A binder for this site on a nucleotidyltransferase domain-containing protein from Alphaproteobacteria faces a problem of mixed chemistry. The helices set greasy leucines and an isoleucine beside negatively charged glutamates, while a neighbouring loop offers small serines, aromatic rings and polar backbone. Covering the greasy parts risks burying a polar group without a partner.

The target sequence: MRRHDAIAALKGQSDAMRALGATGLYLFGSTVRDGASGSSDLDVFVDYDVHSSFSLIELVEIKQLLELRLGVQVDLTTRDSLDPLLRDRIEAWAERIF

The starting antibody Fv: VH: EVQLVESGGGLVQPGGSLRLSCAASGYTISNSSINWVRQAPGKGLEWVGRINLLIGLTQYSGKFKGRFTISADTSKNTAYLQMNSLRAEDTAVYYCARKLLGYNNYFDVWGQGTLVTVSS VL: DIQMTQSPSSLSASVGDRVTITCRSSQSLSGYNDIYFLEWYQQKPGKAPKLLIYKASFLHSGVPSRFSGSGSGTDFTLTISSLQPEDFATYYCFQNYDLPVTFGQGTKVEIK

Folding the sequences together gives this model.
């Protein structure tokens, strides 16, 4: 999936993701290039309301929702679960979806 | 008043199929999850699975995957549990329970249960 | 799967006694925001379960104040400060943190 197509598709899921407890969604990592693969992972991380009941269940549901709606595998995590060694780099280059 | 009412339980032979209904009243199910929980005679509670009606997705305990299917008909405000390839160990009271989506995500409304007996 | 282990399996107590039931999970139930996804349910014979406590320590509306919940991480406690005759029931802890969601095996409370 091309980066622009991924951004548009992810933006299309904003209302459903907010209903599942996400307060922000960010795209990071590489996207499919010409001739690479027919499918590829999307790397996303979410923010959530610290006063909410956000658990691993909501994370699973968001992953399942995005995989169903976008037709690709999605690697989903939270901002605070990003690899500490890479976190600053990921946050600096991530594309904010909402 | 919000209510859930299960129906469709009964006696069935091993290998048979049965469809349970969970009819909701007093609210519209489309913004909630409907969960199925069972209890074998004299035993504890066991989660079977759920349908999240906001996103249209189901999840199951791995014990039931492939044999049980959860669905809903929002025009009838009703969720369903289709049970196939039934075994004696599936004998239980089956409850449906509502879980509202949002910040207080617990089972706040339960049905009365419906008994499924699987015996030769 | 997260295993939920209750102790004791049953107990007998007199009206007015303080009763304590424990629940241990095989994994931490602390969410991303320090919320503990642990609930307590009461079930009387022939009836559906009834919510008592959610998020480990919050009392559900209409539940008598003699019920309280405490604990963190993997270790949780339900306390009935002064046991009443209507508290004869089986009590279940329940984790609502990760799929599949799971119940403890139950603790039966009998009045002497």
């Amino acid at each position: 999936m091309r980066r622009h197509d991924a951004i548009a598709a992810l933006k299309g899921q904003s209302d459903a993701m907010r209903a599942l407890g996400a307060t922000g969604l960010y795209l990071f990592g590489s996207t499919v290039r010409d001739g690479a693969s027919g499918s590829s992972d999307l790397d996303v991380f979410v923010d959530y309301d610290v006063h909410s009941s956000f658990s691993l269940i909501e994370l699973v549901e968001i992953k399942q929702l995005l995989e169903l709606r976008l037709g690709v595998q999605v690697d989903l995590t939270t901002r605070d679960s990003l690899d500490p060694l890479l976190r600053d780099r990921i946050e600096a280059w991530a594309e904010r979806i909402f | 008043e919000v209510q859930l009412v299960e129906s469709g339980g009964g006696l069935v032979q091993p290998g048979g199929s049965l469809r349970l209904s969970c009819a909701a009243s007093g609210y519209t199910i489309s913004n909630s999850s409907i969960n199925w929980v069972r209890q074998a005679p004299g035993k504890g509670l066991e989660w079977v699975g759920r349908i999240n009606l906001l996103i249209g997705l189901t999840q199951y305990s791995g014990k039931f995957k492939g044999r049980f299917t959860i669905s809903a008909d929002t025009s009838k405000n009703t969720a369903y549990l289709q049970m196939n390839s039934l075994r004696a160990e599936d004998t239980a009271v089956y409850y449906c329970a509502r879980k509202l989506l949002g910040y207080n995500n617990y089972f706040d409304v339960w049905g009365q249960g419906t008994l499924v007996t699987v015996s030769s | 799967d997260i295993q939920m282990t209750q102790s004791p399996s049953s107990l007998s107590a007199s009206v007015g006694d303080r009763v304590t039931i424990t629940c241990r999970s095989s994994q931490s139930l602390s969410g991303y925001n320090d919320i503990y996804f642990l609930e307590w349910y009461q079930q009387k014979p022939g009836k559906a379960p009834k919510l008592l406590i959610y998020k480990a320590s919050f009392l559900h509306s209409g539940v008598p104040s003699r019920f309280s919940g405490s604990g963190s991480g993997t270790d949780f406690t339900l306390t009935i400060s002064s046991l009443q005759p209507e508290d004869f029931a089986t009590y279940y802890c329940f984790q609502n943190y990760d799929l599949p969601v799971t119940f403890g095996q139950g603790t039966k409370v009998e009045i002497k």

All structures and binding effects here were computed, not observed. H: and L: mark the antibody's heavy and light chains, numbered sequentially along each, and residues without a prefix belong to the target. Each candidate was built on, and compared with, the best design so far, called the template.

At the start, CDR-H2 lay against the helices, with H:R50 forming a salt bridge to E61, H:N52 hydrogen bonding to the same glutamate, and H:Q59 bonding to Q64. CDR-H3 and the light chain met the stretch from Y48 to I57.

## Candidate 1: L:N96R

With L:N96R, predicted affinity for the target improved. The asparagine in CDR-L3 had only grazed S55 and I57. Arginine formed a salt bridge with E58, hydrogen bonded to the backbone of S53 and packed against S53 and I57, while its own backbone bonded to S55. H:Y103 also gained a backbone-to-backbone bond with S53, though L:Y97 stopped packing on S55. Arginine's long reach and branched, positive tip probably let it serve both the acid and the loop. This became the template.

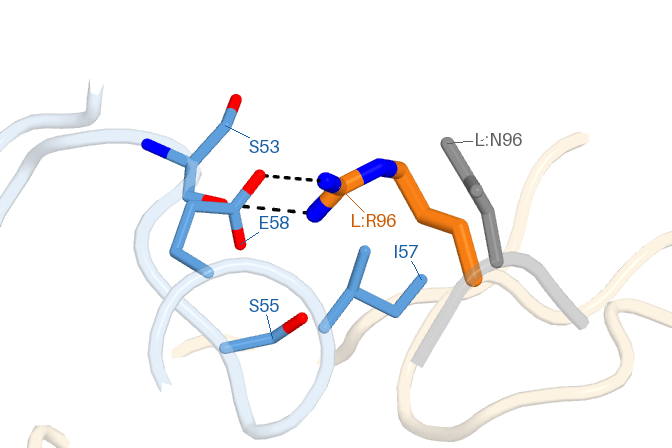
L:N96R beside S53, S55, I57 and E58, with the old side chain in gray, the new one in orange and target residues in blue. In every panel, a dashed line is a polar contact in that particular model; only those that persist from model to model count as bonds in the text.

## Candidate 2: L:K55G

The model estimated that L:K55G diminished binding. This CDR-L2 lysine had donated a hydrogen bond to the backbone of H51, and glycine made no lasting contact. In CDR-H3, H:Y103 lost its packing on H51 and its backbone pairing with S53, and H:N105 traded a backbone bond to S53 for a side-chain one. The lysine may have held the target loop in place for the heavy chain, and it was kept.

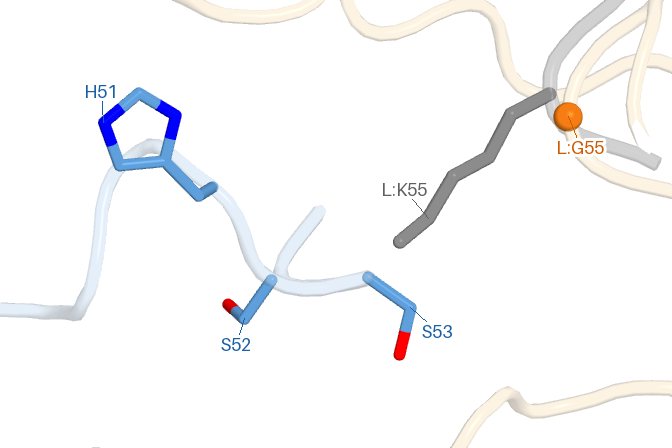
L:K55G near H51, S52 and S53.

## Candidate 3: H:N52I/H:Y103F/L:Y32E

For the mutant H:N52I/H:Y103F/L:Y32E, computed binding fell sharply, and no reliable pose emerged. In the template, H:N52 had bonded to E61, H:Y103 had engaged H51 through S53, and L:Y32 had rested against D80. Isoleucine cannot hydrogen bond to a glutamate, phenylalanine lacks tyrosine's hydroxyl, and a new glutamate could repel D80. Any of these might have mattered, and all three swaps were dropped.

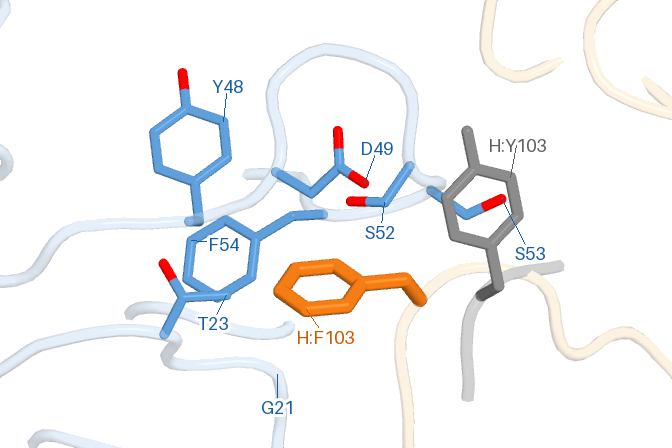
H:Y103F with G21, T23, Y48, D49, S52, S53 and F54.

## Candidate 4: L:N33L

As for L:N33L, the binder was predicted to bind about as well as before. Asparagine at this CDR-L1 position had packed against V50, and leucine did the same. Similar size seemed to be enough, with no evident reward for being greasier. The template kept its asparagine.

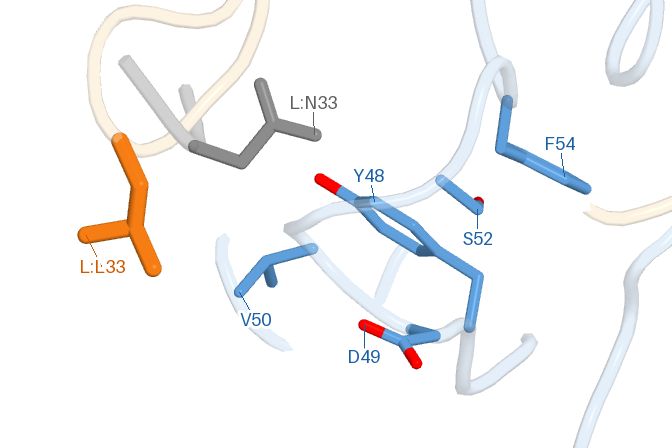
L:N33L beside Y48, D49, V50, S52 and F54.

## Candidate 5: L:I35L

Swapping in L:I35L left a weaker binder in the prediction. Both isomers leaned on H51 from CDR-L1, but with leucine, H:N105 lost its backbone hydrogen bond to S53. Moving the side chain's branch point outward may have nudged the target loop, although the contacts did not show how. Isoleucine stayed.

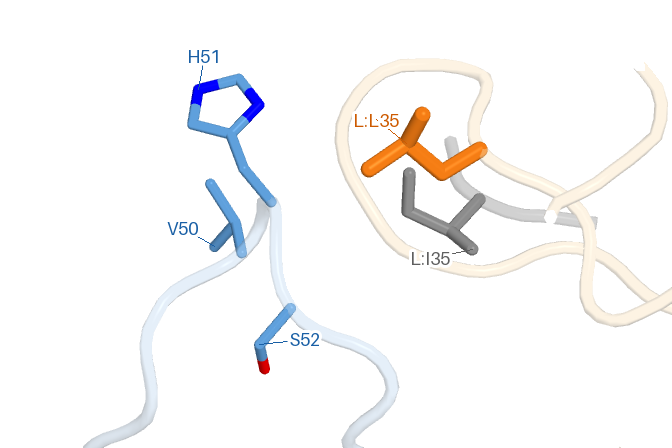
L:I35L next to V50, H51 and S52.

## Candidate 6: H:N52Y/H:Y103S/L:Y97I

With H:N52Y/H:Y103S/L:Y97I, predicted affinity worsened greatly, and the complex could not be modelled with confidence. A bulky ring replaced the small amide that bonded to E61, and serine removed the ring lying over H51 and S52. Isoleucine replaced a CDR-L3 tyrosine that packed on L56 and used its backbone to hold S55 and L56. Both failed triples had altered H:N52 and H:Y103, but neither isolated a cause. The template was unchanged.

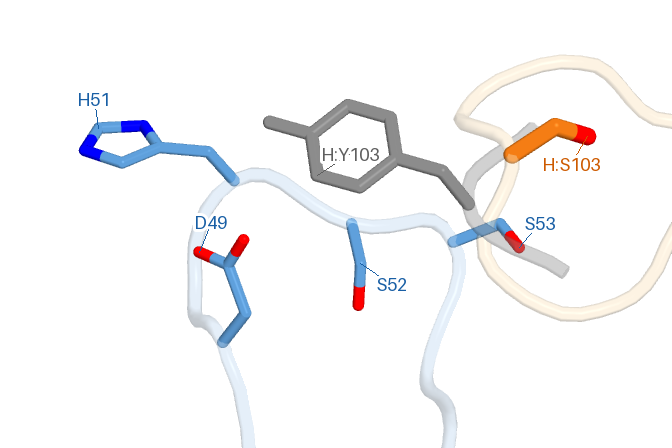
H:Y103S near D49, H51, S52 and S53.

## Candidate 7: L:R96K

The model estimated that L:R96K reduced binding. Lysine kept the positive charge, yet it merely brushed S53, S55 and I57. The E58 salt bridge and arginine's hydrogen bonds disappeared, along with the backbone bonds from L:Y97 to S55 and L56. Charge alone was apparently insufficient, probably because lysine's compact amine cannot span partners as arginine's flat guanidinium group can. Arginine remained.

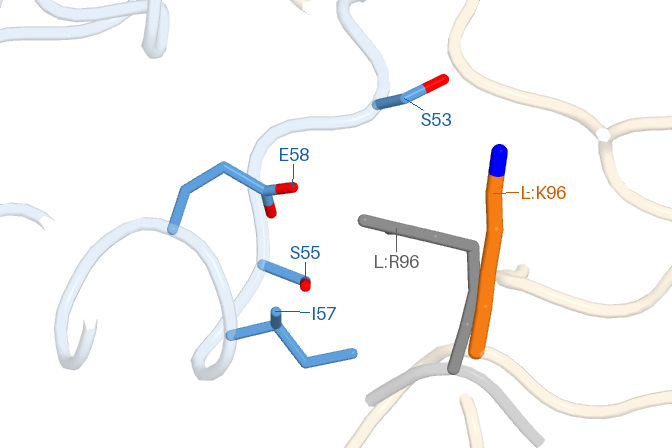
L:R96K beside S53, S55, I57 and E58.

## Candidate 8: H:Y106P

For the mutant H:Y106P, computed binding dropped steeply, leaving no trustworthy pose. The tyrosine had made no consistent contact with the target, so contacts could not explain the result. Proline restricts the backbone and lacks an amide hydrogen, so it may have distorted CDR-H3, or the ring may have supported the antibody's own structure. The swap was discarded.

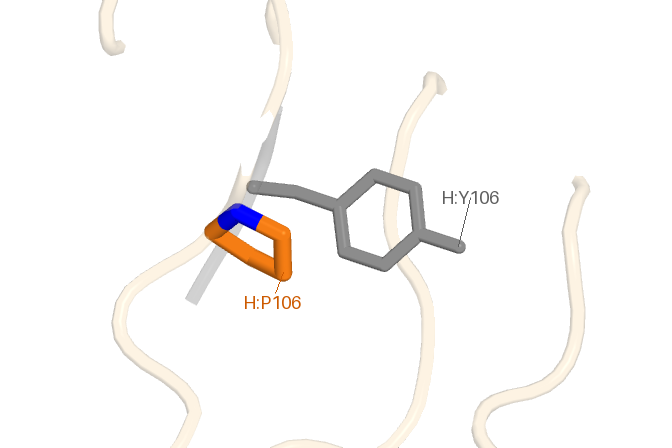
H:Y106P, with no target residue close enough to be drawn.

## Candidate 9: L:F37H

As for L:F37H, the binder ended up with better predicted binding. The CDR-L1 phenylalanine had packed against S53, F54 and S55. Histidine stayed against both serines and hydrogen bonded to the backbone of F54. It likely suited this polar stretch because it kept a flat ring while offering the backbone a partner. This was the new template.

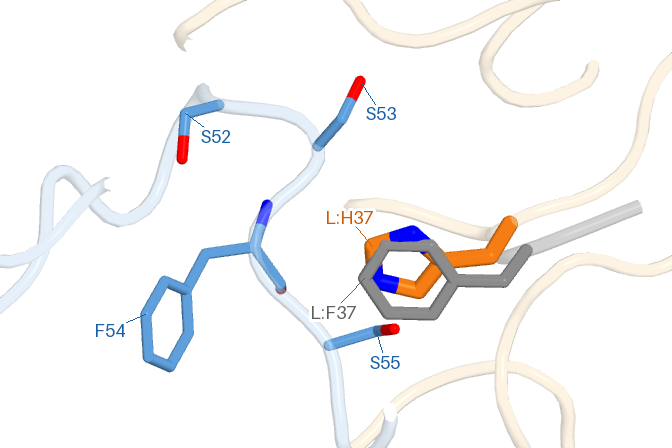
L:F37H against S52, S53, F54 and S55.

## Candidate 10: L:N33W

Swapping in L:N33W was predicted to weaken the binder. In this template, the asparagine hydrogen bonded to the backbone of V50, and tryptophan replaced that bond with packing on V50 and H51. Leucine could not make the bond either and had been tolerated earlier, so bulk was the likelier problem. Asparagine was retained.

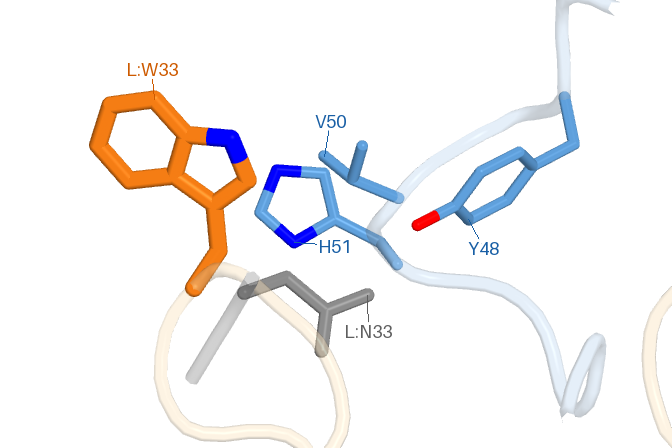
L:N33W beside Y48, V50 and H51.

## Candidate 11: H:L101N/L:Y32Q/L:L99F

With H:L101N/L:Y32Q/L:L99F, predicted affinity rose. L:Y32 had packed on D80 and S81, whereas glutamine packed on V50 and D80 and hydrogen bonded to D80, as a neutral amide can with an acid. In CDR-L3, L:F99 extended the leucine's hydrophobic contact with I57 to V60. The CDR-H3 swap changed little, with leucine skimming A19 and asparagine skimming A19 and L20. The credit could not be divided, and all three entered the template.

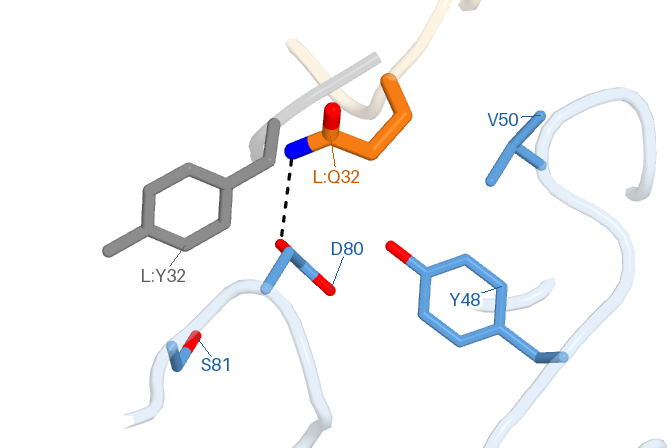
L:Y32Q near Y48, V50, D80 and S81.

## Candidate 12: H:L57I

The model estimated that H:L57I left binding essentially unchanged. The CDR-H2 leucine had packed on Q64, and isoleucine touched both Q64 and L65. This helix surface seemed to accept either shape, and the added contact brought no clear benefit. Leucine stayed.

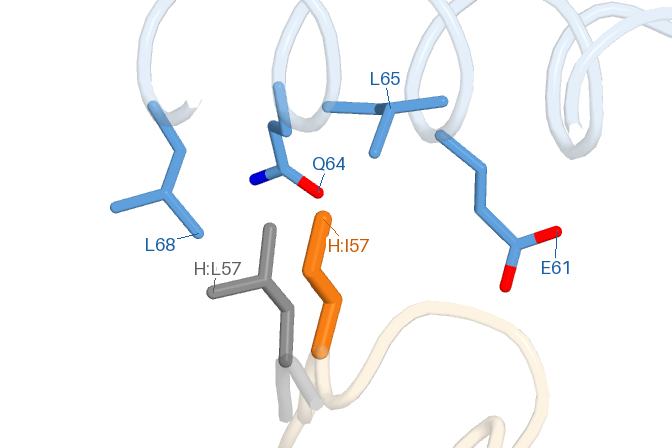
H:L57I against E61, Q64, L65 and L68.

## Candidate 13: H:L57I/H:Q59N/L:R96M

For the mutant H:L57I/H:Q59N/L:R96M, computed binding was much diminished. H:I57 kept the contact with Q64 and added L68. The shorter H:N59 lost glutamine's hydrogen bond to Q64, only skirting it and V60. L:M96 still packed on I57 but gave up the E58 salt bridge and the bonds to S53 and S55. H:Y103 also lost its packing on D49 and H51 and its backbone pairing with S53. New contacts from L:I35 to S52 and L:K55 to S53 did not compensate.

Since H:L57I alone had been neutral, suspicion fell on the other swaps, particularly the loss of arginine, given the earlier lysine result. None was kept.

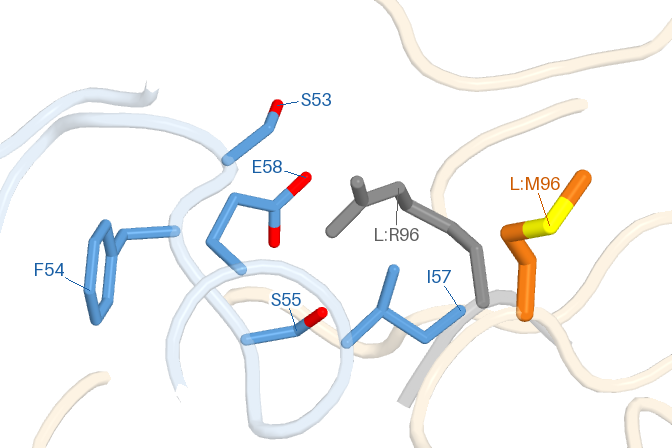
L:R96M beside S53, F54, S55, I57 and E58.

## Candidate 14: L:G31L/L:I35V/L:V101L

As for L:G31L/L:I35V/L:V101L, the binder was predicted to bind better. Glycine in CDR-L1 had made no stable contact, while L:L31 settled against Y48, F54, S55 and L56, a largely hydrophobic patch. L:V35 stayed on H51, keeping the branching near the backbone that isoleucine has and leucine lacks. L:L101 in CDR-L3 touched I57, as valine had. Packing of L:N33 on V50 and of L:K55 on S52 was lost. Filling the patch was the most plausible source of the gain, though it was not tested alone. All three were carried forward.

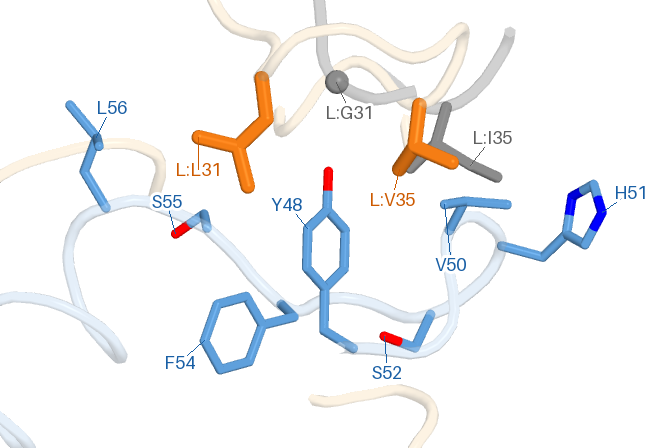
L:G31L and L:I35V with Y48, V50, H51, S52, F54, S55 and L56.

## Candidate 15: H:L57I/H:Y103K/H:N105S

Swapping in H:L57I/H:Y103K/H:N105S left a roughly equal binder in the model. H:I57 packed on Q64 and L65, as leucine did in this template. H:K103 lost tyrosine's packing on D49, H51 and S52, but both it and H:S105 preserved the backbone bonds to S53. That suggested these positions worked mainly through their backbone, and it made H:Y103 a less likely sole cause of the failures in candidates 3 and 6. The template stood.

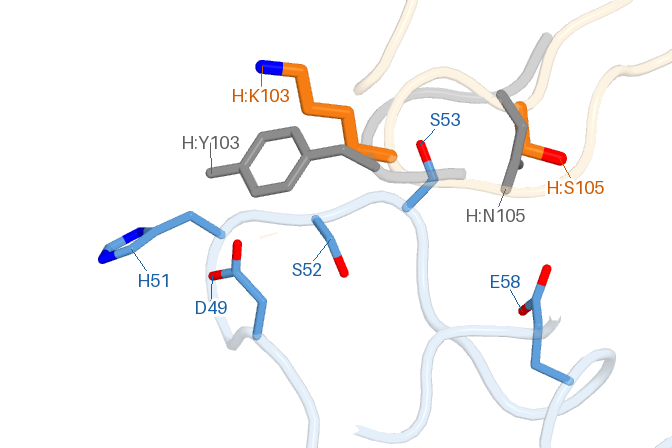
H:Y103K and H:N105S near D49, H51, S52, S53 and E58.

## What the target wants

Candidate 14 was the best overall, with a confidently modelled interface and far better predicted binding than the start. It carried H:L101N/L:G31L/L:Y32Q/L:I35V/L:F37H/L:N96R/L:L99F/L:V101L.

Its sequence: VH: EVQLVESGGGLVQPGGSLRLSCAASGYTISNSSINWVRQAPGKGLEWVGRINLLIGLTQYSGKFKGRFTISADTSKNTAYLQMNSLRAEDTAVYYCARKLNGYNNYFDVWGQGTLVTVSS VL: DIQMTQSPSSLSASVGDRVTITCRSSQSLSLQNDVYHLEWYQQKPGKAPKLLIYKASFLHSGVPSRFSGSGSGTDFTLTISSLQPEDFATYYCFQRYDFPLTFGQGTKVEIK

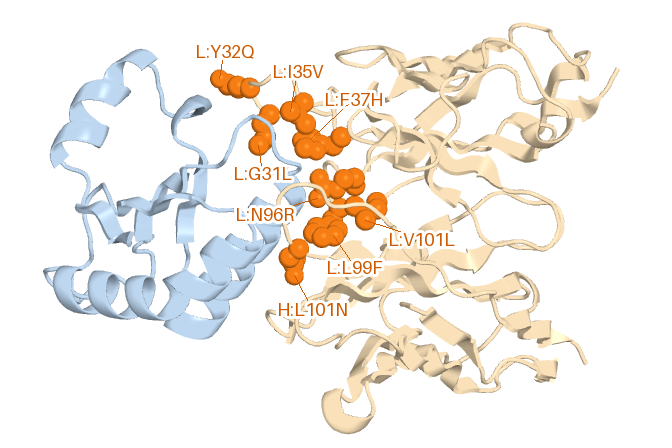
The final complex, with the target in pale blue, the binder in pale orange and side chains that differ from the start as orange spheres.

The predictions favored a binder that satisfied the target loop's backbone. The clearest preferences were arginine at L:96, linking S53 and S55 to E58, histidine at L:37 for F54, and lysine over glycine at L:55 for H51. Backbone bonds from H:103, H:105 and L:97 completed this hold.

Around that polar core, the favored design put leucine at L:31 against Y48, F54 and L56, glutamine at L:32 by D80, and hydrophobic side chains at L:99 and L:101 over I57, though these arrived in groups. It kept H:R50 and H:N52 on E61, H:Q59 on Q64, and aliphatic residues at H:54, H:55 and H:57 along the helices, where H:57 accepted leucine or isoleucine.

The predictions argued against replacing the arginine at L:96, even with lysine, and against tryptophan at L:33, leucine at L:35 and proline at H:106. They also gave reason for caution at H:N52, whose bond to E61 was put at risk in both triples that lost their pose.